Q: What surface does this minibinder cover on its target, the small subunit of methanogen homoaconitase?

A: It covers a hydrophobic patch formed by helices and an adjoining loop, with arginines along the edges. All the structures and binding outcomes here come from computation, not experiment.

Q: The target sequence is: MALRIEGKVWRFPDNIDTDLIIPGKYLRTTDLSVFAAHAMEGIDPDFAKKVGKGDIIVSGRNFGCGSSREQAPLALKHAGVGCVVAESFARIFFRNAINVGLPIMEASVGCRTGDHAIVDIEAGTVACNGRVYHGTKLPDFLVEILADGGLVAHRRKESR

The 64-residue starting binder is: DEEEDLELLKKIFKAFLAFFNLPKFKNYSDEELNKALQEAVEEFDKEYDIEKDFEKFYAFLMSV

In silico complex, binder last:
């Protein structure tokens, strides 16, 4: 229900590493607004100024490769990115995205920057340009974590 | 195989949740909990692979 994302597509190539997502010089702080203001700065210096809430990143193979940085999915989430659709994710980025509540999907999708898309994380689908693409569904327990807004939020609802 | 991978993934996230319930974190904020987990995972990953060495990972997390 809360994992239906609708927005404009931002397309990026293969091998978007964590330095491209959030340059290392910004990791000296814990201020989420700094991470958000510099999201994707390594490849598109104006991304954080132009991205709209609910917008969708579409990328190729190995999204989030490089060093382990929870700041990378945090930067995307707090910049307003609704989800990331990629052909594949680096394992560490995958876990960090789930942990911080950034929706993700593995899928091969033909959308371009500027296209309008609807992503249904639970159904594992992306609707774009009159076509429906099918990606990999996440296991139900990961969908629950994402729907709660991340792992710590999920823990609070289960612990009560 | 596919079922083993799914079960391992469940074990990993359950271990993360168990980590948050350790007594030493009783008064941690959400931000502090997330940071503590990330630091523990980064430390373990320097020498091991969580998916290959899950039992060592679980023991490591519970001893932090």
């Amino acid at each position: 229900m809360a994992l239906r994302i609708e927005g404009k597509v931002w397309r990026f190539p293969d091998n978007i590493d964590t330095d491209l997502i959030i340059p290392g010089k910004y990791l000296r702080t814990t201020d989420l607004s700094v991470f958000a203001a510099h999201a994707m700065e390594g490849i598109d210096p104006d991304f954080a100024k132009k991205v709209g809430k609910g917008d969708i990143i579409v990328s190729g193979r190995n999204f989030g490769c490089g060093s382990s940085r929870e700041q990378a999915p945090l930067a995307l989430k707090h910049a307003g990115v609704g989800c990331v659709v990629a052909e594949s994710f680096a394992r560490i980025f995958f876990r960090n995205a789930i942990n911080v509540g950034l929706p993700i999907m593995e899928a091969s999708v033909g959308c371009r920057t500027g296209d309008h898309a609807i992503v249904d994380i639970e159904a594992g689908t992306v609707a774009c340009n009159g076509r429906v693409y099918h990606g990999t569904k996440l296991p139900d327990f990961l969908v629950e974590i994402l729907a709660d807004g991340g792992l710590v939020a999920h823990r609070r609802k289960e612990s009560r | 195989d596919e079922e083993e991978d799914l079960e391992l993934l469940k074990k990993i996230f359950k271990a993360f949740l168990a980590f948050f319930n350790l007594p030493k974190f009783k008064n941690y904020s959400d931000e502090e909990l997330n940071k503590a987990l990330q630091e523990a995972v980064e430390e373990f990953d320097k020498e091991y692979d969580i998916e290959k060495d899950f039992e060592k990972f679980y023991a490591f997390l519970m001893s932090v």

Call the best design so far the reference. How does the binder substitution F20L alter recognition of the target?

A: Predicted recognition improves, and this design becomes the reference. In the binder's first helix, Leu20 gives up phenylalanine's contact with target Val152 but still rests against Leu151 and Arg155, keeping the backbone hydrogen bond to the latter. Binder Lys10 also reaches target Pro139. The smaller hydrophobic side chain may fit more easily.

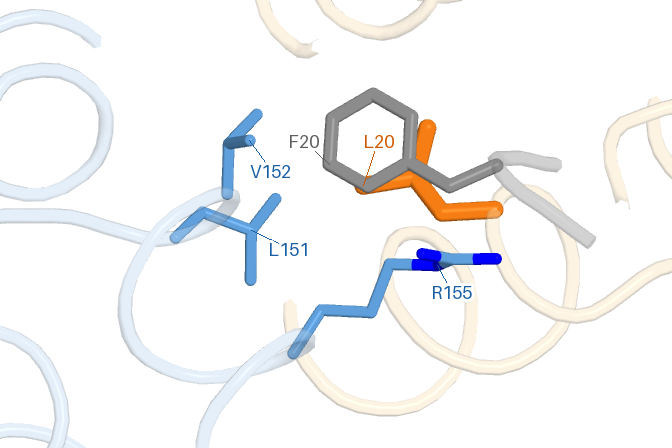
F20L is shown with the old side chain in gray, the new one in orange, and target Leu151, Val152 and Arg155 in blue. These views use one predicted model apiece and draw its polar contacts as dashes; some don't hold up in repeat predictions, and the text doesn't count them.

Q: How would you characterise the effect of D45E on binding?

A: Neutral in the predictions, so the reference stands. Asp45, in the binder's second helix, only grazes target Arg95. The longer glutamate forms a salt bridge with it and touches target Ile92, but first-helix contacts with target Pro139 and Phe141 are lost, perhaps cancelling the gain.

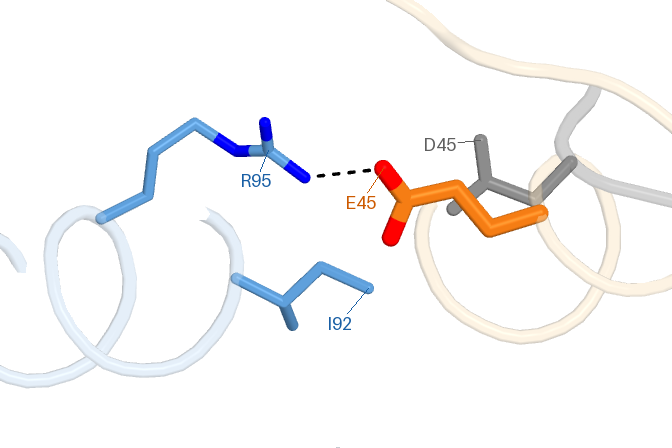
D45E is shown beside target Ile92 and Arg95.

Q: For F13W together with F25N, which way does binding move?

A: Sharply downward, as modelled. Binder Phe13 sits in the first helix among target Arg95, Ile98, Asn99, Phe141, Leu142 and Ile145, while binder Phe25, in a loop, just brushes target Arg155. The new design cannot be placed reliably on the target. Tryptophan may be too bulky for that pocket, but the effects of the two substitutions cannot be separated.

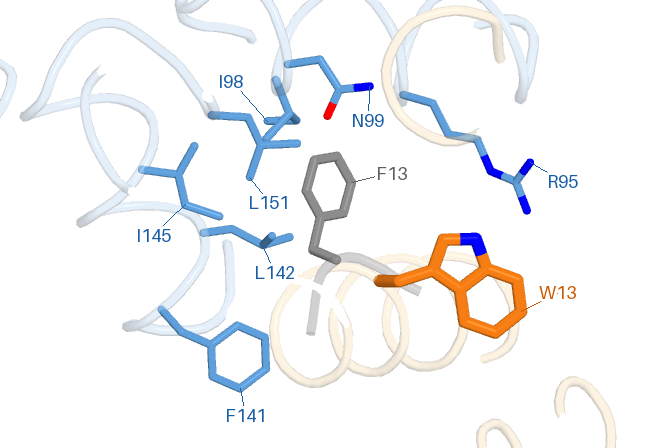
F13W is shown with target residues including Ile98, Phe141, Leu142 and Ile145.

Q: Would K14G be worth keeping?

A: Not especially; predicted binding barely changes. The binder's Lys14 leans on target Phe141 from the first helix, whereas glycine makes no lasting contact. That side chain appears dispensable.

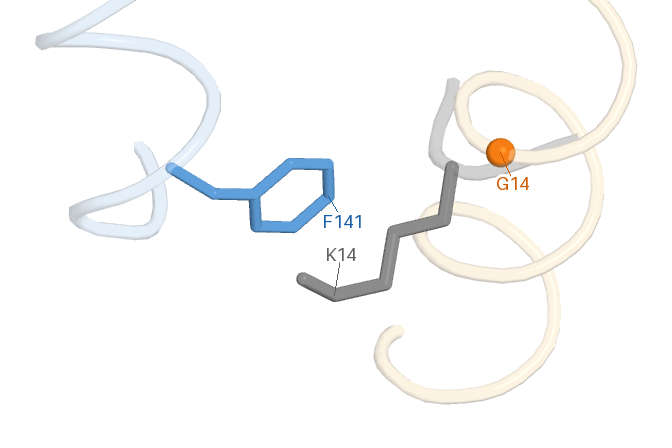
K14G is shown beside target Phe141.

Q: Relative to the reference, would L6T be expected to raise or lower binding?

A: Neither; binding is expected to stay about the same. Near the start of the binder's first helix, threonine touches target Pro139 as leucine does. Its methyl group may preserve enough nonpolar surface against this loop.

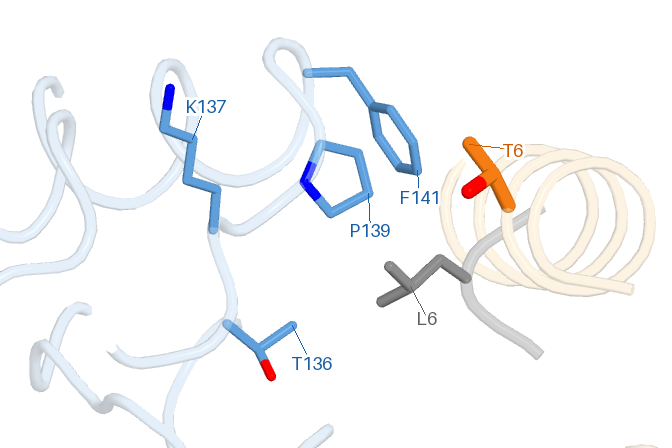
L6T is shown with target Thr136, Lys137, Pro139 and Phe141.

Q: How does Q38Y stack up against the reference?

A: Roughly level in predicted binding. Gln38, in the binder's second helix, hardly reaches target Glu70 and Asn96, while tyrosine lies against both, plus Asn99 and Val100. However, binder Lys14 and Leu17 lose target Phe141, so the larger ring may simply trade some contacts for others.

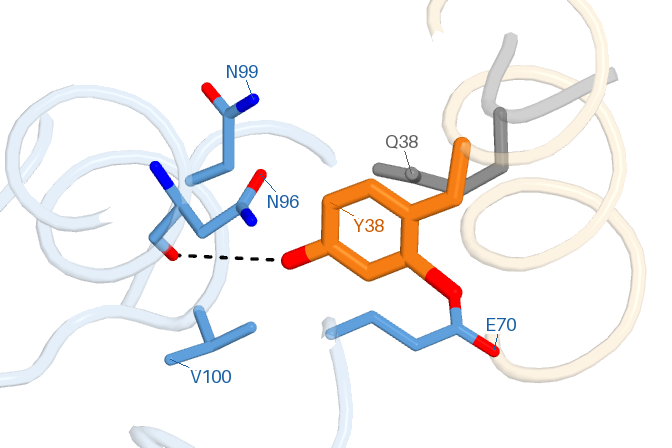
Q38Y is shown with target Glu70, Asn96, Asn99 and Val100.

Q: How do K14E and E51W together alter recognition?

A: Predicted recognition worsens. Binder position 14 loses its hold on target Phe141. At binder loop position 51, tryptophan still touches target Arg91 but cannot make glutamate's salt bridge. Losing that charge pair is a plausible cause, though neither substitution is assessed alone.

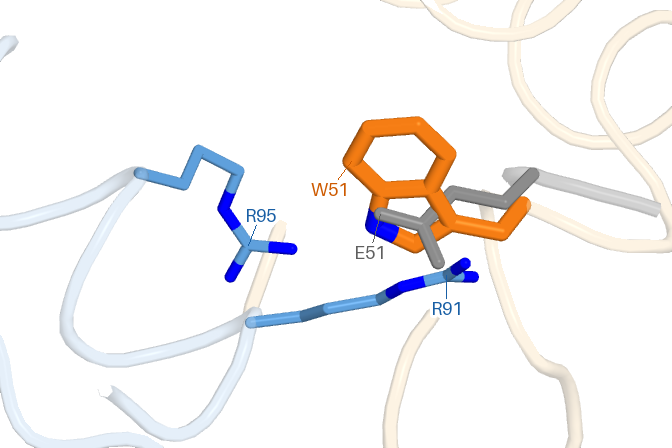
E51W is shown beside target Arg91 and Arg95.

Q: What is the effect of K10A on binding?

A: Favourable: computed binding improves, and K10A joins F20L in the reference. In the binder's first helix, alanine keeps lysine's contact with target Pro139 and adds Leu142. Binder Leu6 now meets target Phe94, binder Phe13 meets target Leu151, and binder Asn34 hydrogen-bonds to target Asn99. A small, helix-favouring residue may let the binder settle more snugly on the hydrophobic patch.

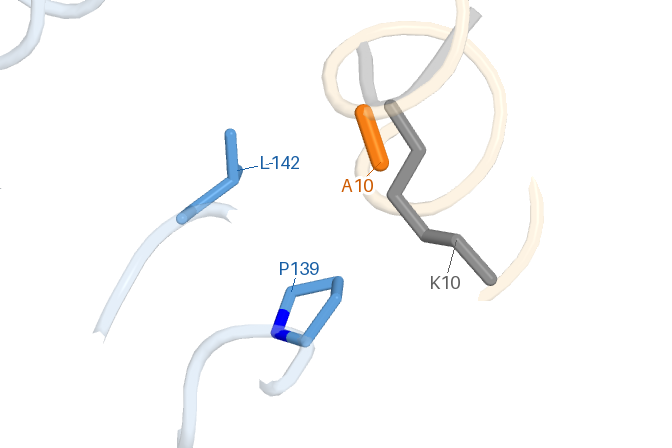
K10A is shown beside target Pro139 and Leu142.

Q: In which direction, if any, does F13I move binding?

A: There is no clear predicted change. Isoleucine retains target Arg95, Ile98, Phe141 and Leu142, but not the ring's contacts with Asn99, Ile145 and Leu151. Binder Phe16 picks up target Asn99, and binder Phe25 gains a backbone hydrogen bond to target Arg155, which may compensate. The reference keeps phenylalanine.

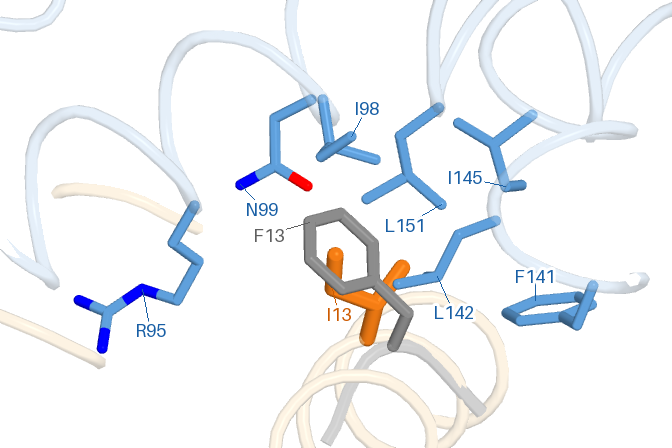
F13I is shown with target Arg95, Ile98, Asn99, Phe141, Leu142, Ile145 and Leu151.

Q: If L6E were adopted, would it be worth keeping?

A: No, modelled binding declines. Binder Leu6 touches target Phe94 and Pro139, and glutamate keeps only the proline. Nearby, binder Leu9 loses target Arg95 and Leu142. A charged group probably suits this nonpolar spot poorly.

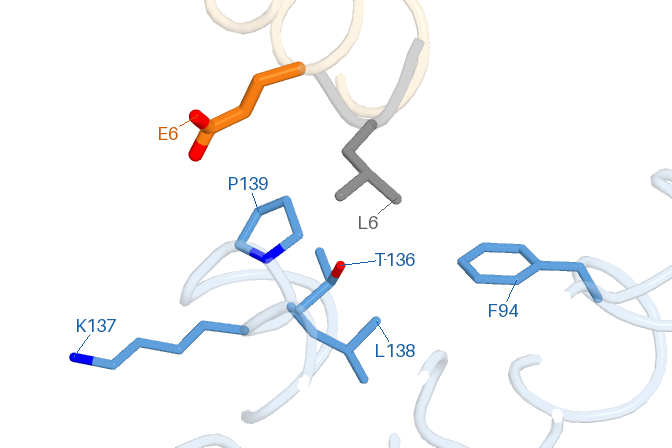
L6E is shown with target Phe94 and Thr136 through Pro139.

Q: Should E51D raise or lower binding?

A: Neither, according to the predictions. Aspartate in the binder's loop maintains both the packing and the salt bridge with target Arg91, suggesting that either length of acidic side chain serves.

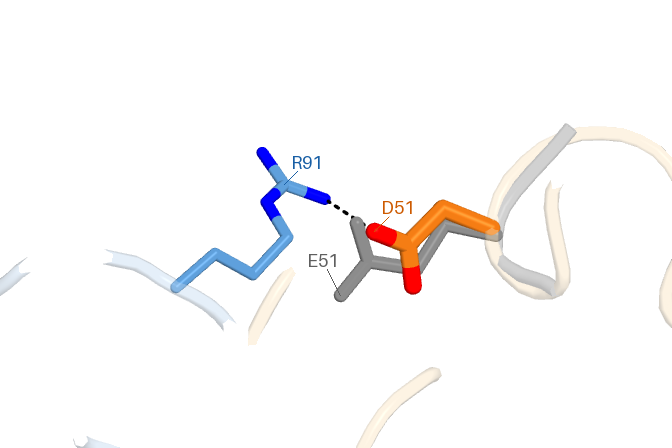
E51D is shown beside target Arg91.

Q: Where does N21D stand against the reference?

A: Behind it in predicted binding. Asn21, in the binder's first helix, hydrogen-bonds to target Arg155, and aspartate turns this into a salt bridge. Binder Tyr28 gains a backbone hydrogen bond to target Arg156, while binder Ala10 loses target Pro139. These contacts do not clearly explain the decline, though stripping water from a charged group can cost more than a salt bridge repays.

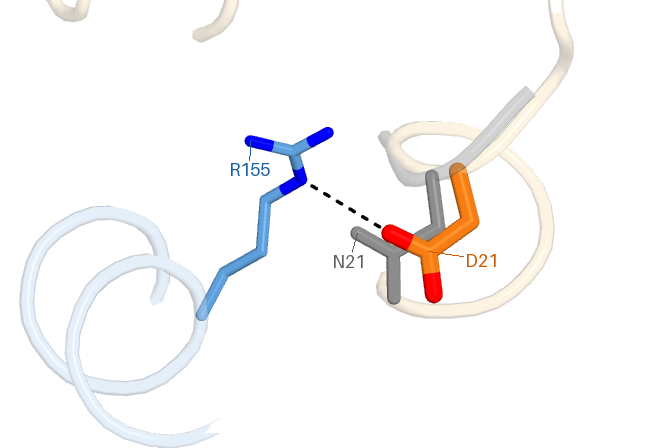
N21D is shown beside target Arg155.

Q: What happens to recognition with both L6K and E51R?

A: It is predicted to worsen. Binder Lys6 keeps target Pro139 but loses Phe94, as glutamate does there. Binder Arg51 replaces the salt bridge to target Arg91 with a close approach of positive charges. Poorer packing, repulsion or both could be responsible.

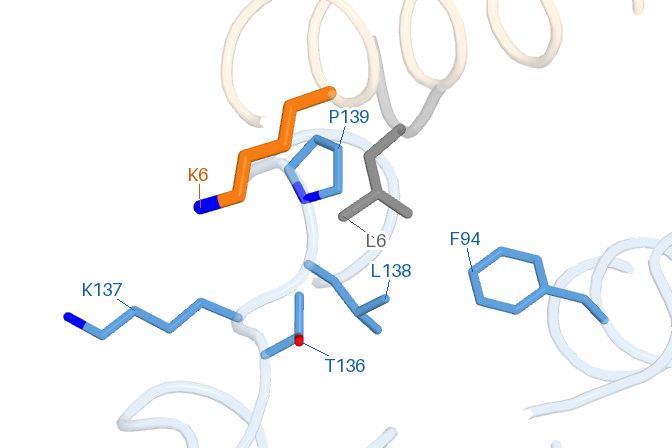
L6K is shown with target Phe94 and Thr136 through Pro139.

Q: Does binding shift in either direction with F13V?

A: Not appreciably, as computed. Valine holds target Phe141, Leu142 and Ile145 but gives up Arg95, Ile98, Asn99 and Leu151. Binder Phe16 and Phe25 gain the same contacts as with isoleucine, while binder Asn34 and Asp45 lose polar links. The pocket seems to accept a smaller hydrophobic residue, although the contacts alone do not explain so little change.

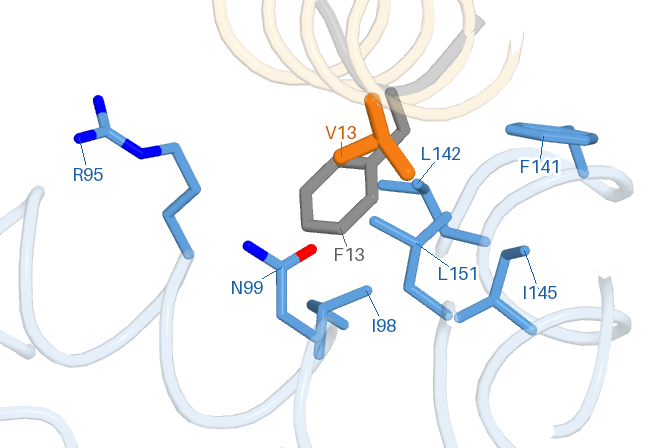
F13V is shown with target residues including Ile98, Phe141, Leu142 and Ile145.

Q: Would F13Y earn a place in the binder?

A: No, predicted binding falls steeply. Tyrosine still lies against target Ile98, Phe141, Leu142 and Ile145 and hydrogen-bonds to the backbone of Arg95, but loses Asn99 and Leu151. Binder Leu6, Leu9 and Ala10 lose target Phe94, Arg95 and Leu142, respectively. Making room for the hydroxyl may disturb how the first helix sits.

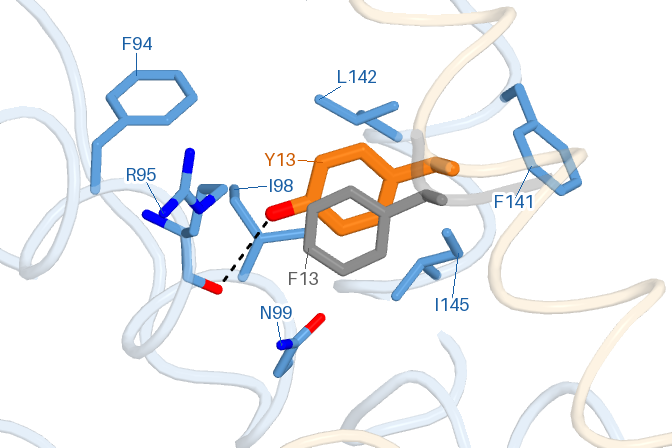
F13Y is shown with target Phe94, Arg95, Ile98, Asn99, Phe141, Leu142 and Ile145.

Q: Would F16A combined with D45E be expected to raise or lower binding?

A: Raise it, the predictions say, and both enter the reference. In the binder's first helix, Phe16 contacts target Arg95 and Leu151, whereas alanine only skims Leu151. Binder position 45 forms a salt bridge to target Arg95 with either acid. The contacts offer no obvious reason for the gain. D45E alone is neutral on an earlier reference, which hints that removing the ring helps, but the two may act together.

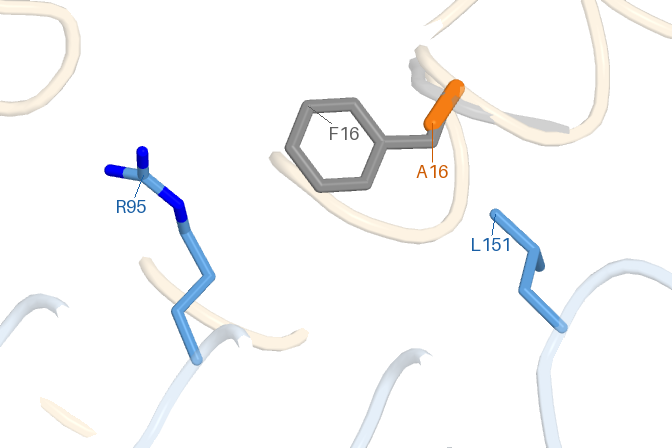
F16A is shown beside target Arg95 and Leu151.

Q: How does L33R compare with that reference?

A: About level in modelled binding, so leucine stays. Leu33, in the binder's second helix, touches target Val152 and Arg155. Arginine keeps only Arg155, bringing like charges together. Binder Leu20 loses its backbone hydrogen bond to that residue while binder Asn21 gains packing against it. The flexible side chain may let water soften the repulsion.

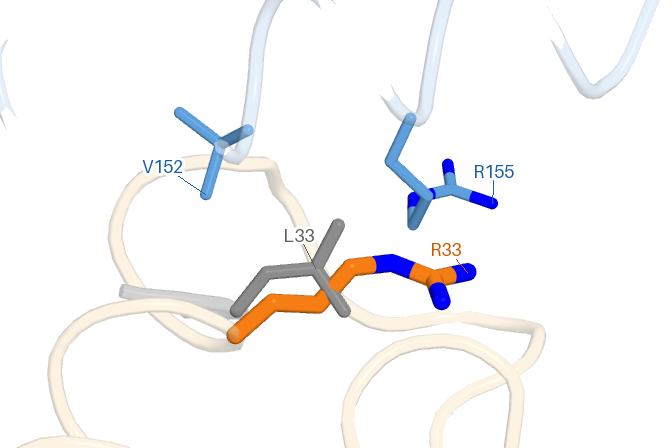
L33R is shown beside target Val152 and Arg155.

Q: Which design is best overall?

A: The one carrying K10A, F16A, F20L and D45E. Its predicted binding is far better than the starting design's, and its interface is modelled with confidence. Its sequence is: DEEEDLELLAKIFKAALAFLNLPKFKNYSDEELNKALQEAVEEFEKEYDIEKDFEKFYAFLMSV

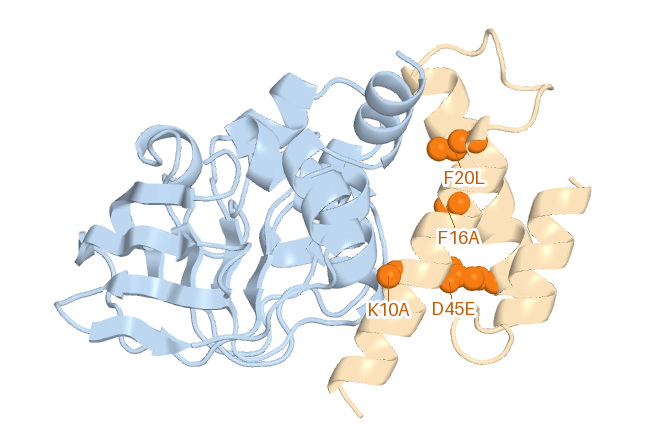
The final complex is shown with the target in pale blue, the binder in pale orange, and the side chains changed by K10A, F16A, F20L and D45E as orange spheres.

Q: What does this target want from a binder?

A: The predictions favour a hydrophobic face on the binder's first helix, with Leu6 and Leu9 against target Phe94, Phe13 in the pocket around target Ile98, Phe141 and Leu142, and binder Leu17 against target Leu151. Binder position 13 also accepts isoleucine or valine, and position 6 tolerates threonine in an earlier design. Around this core, less bulk is favoured: alanine at 10, leucine at 20, and alanine at 16 when paired with glutamate at 45.

At the edges, the favoured binder has an acid at 51 for target Arg91, an acid at 45 for target Arg95, and neutral asparagine at 21 for target Arg155. Its Asp30 also pairs with target Arg156, and its Asn34 hydrogen-bonds to target Glu70 and Asn99, though neither position is varied.

The predictions argue against tyrosine at binder position 13, glutamate at 6 and aspartate at 21. Tryptophan at 13, lysine at 6 and losing the acid at 51 are also suspect, on the weaker evidence of paired substitutions. Overall, they favour a close hydrophobic fit over simply adding bulk or salt bridges.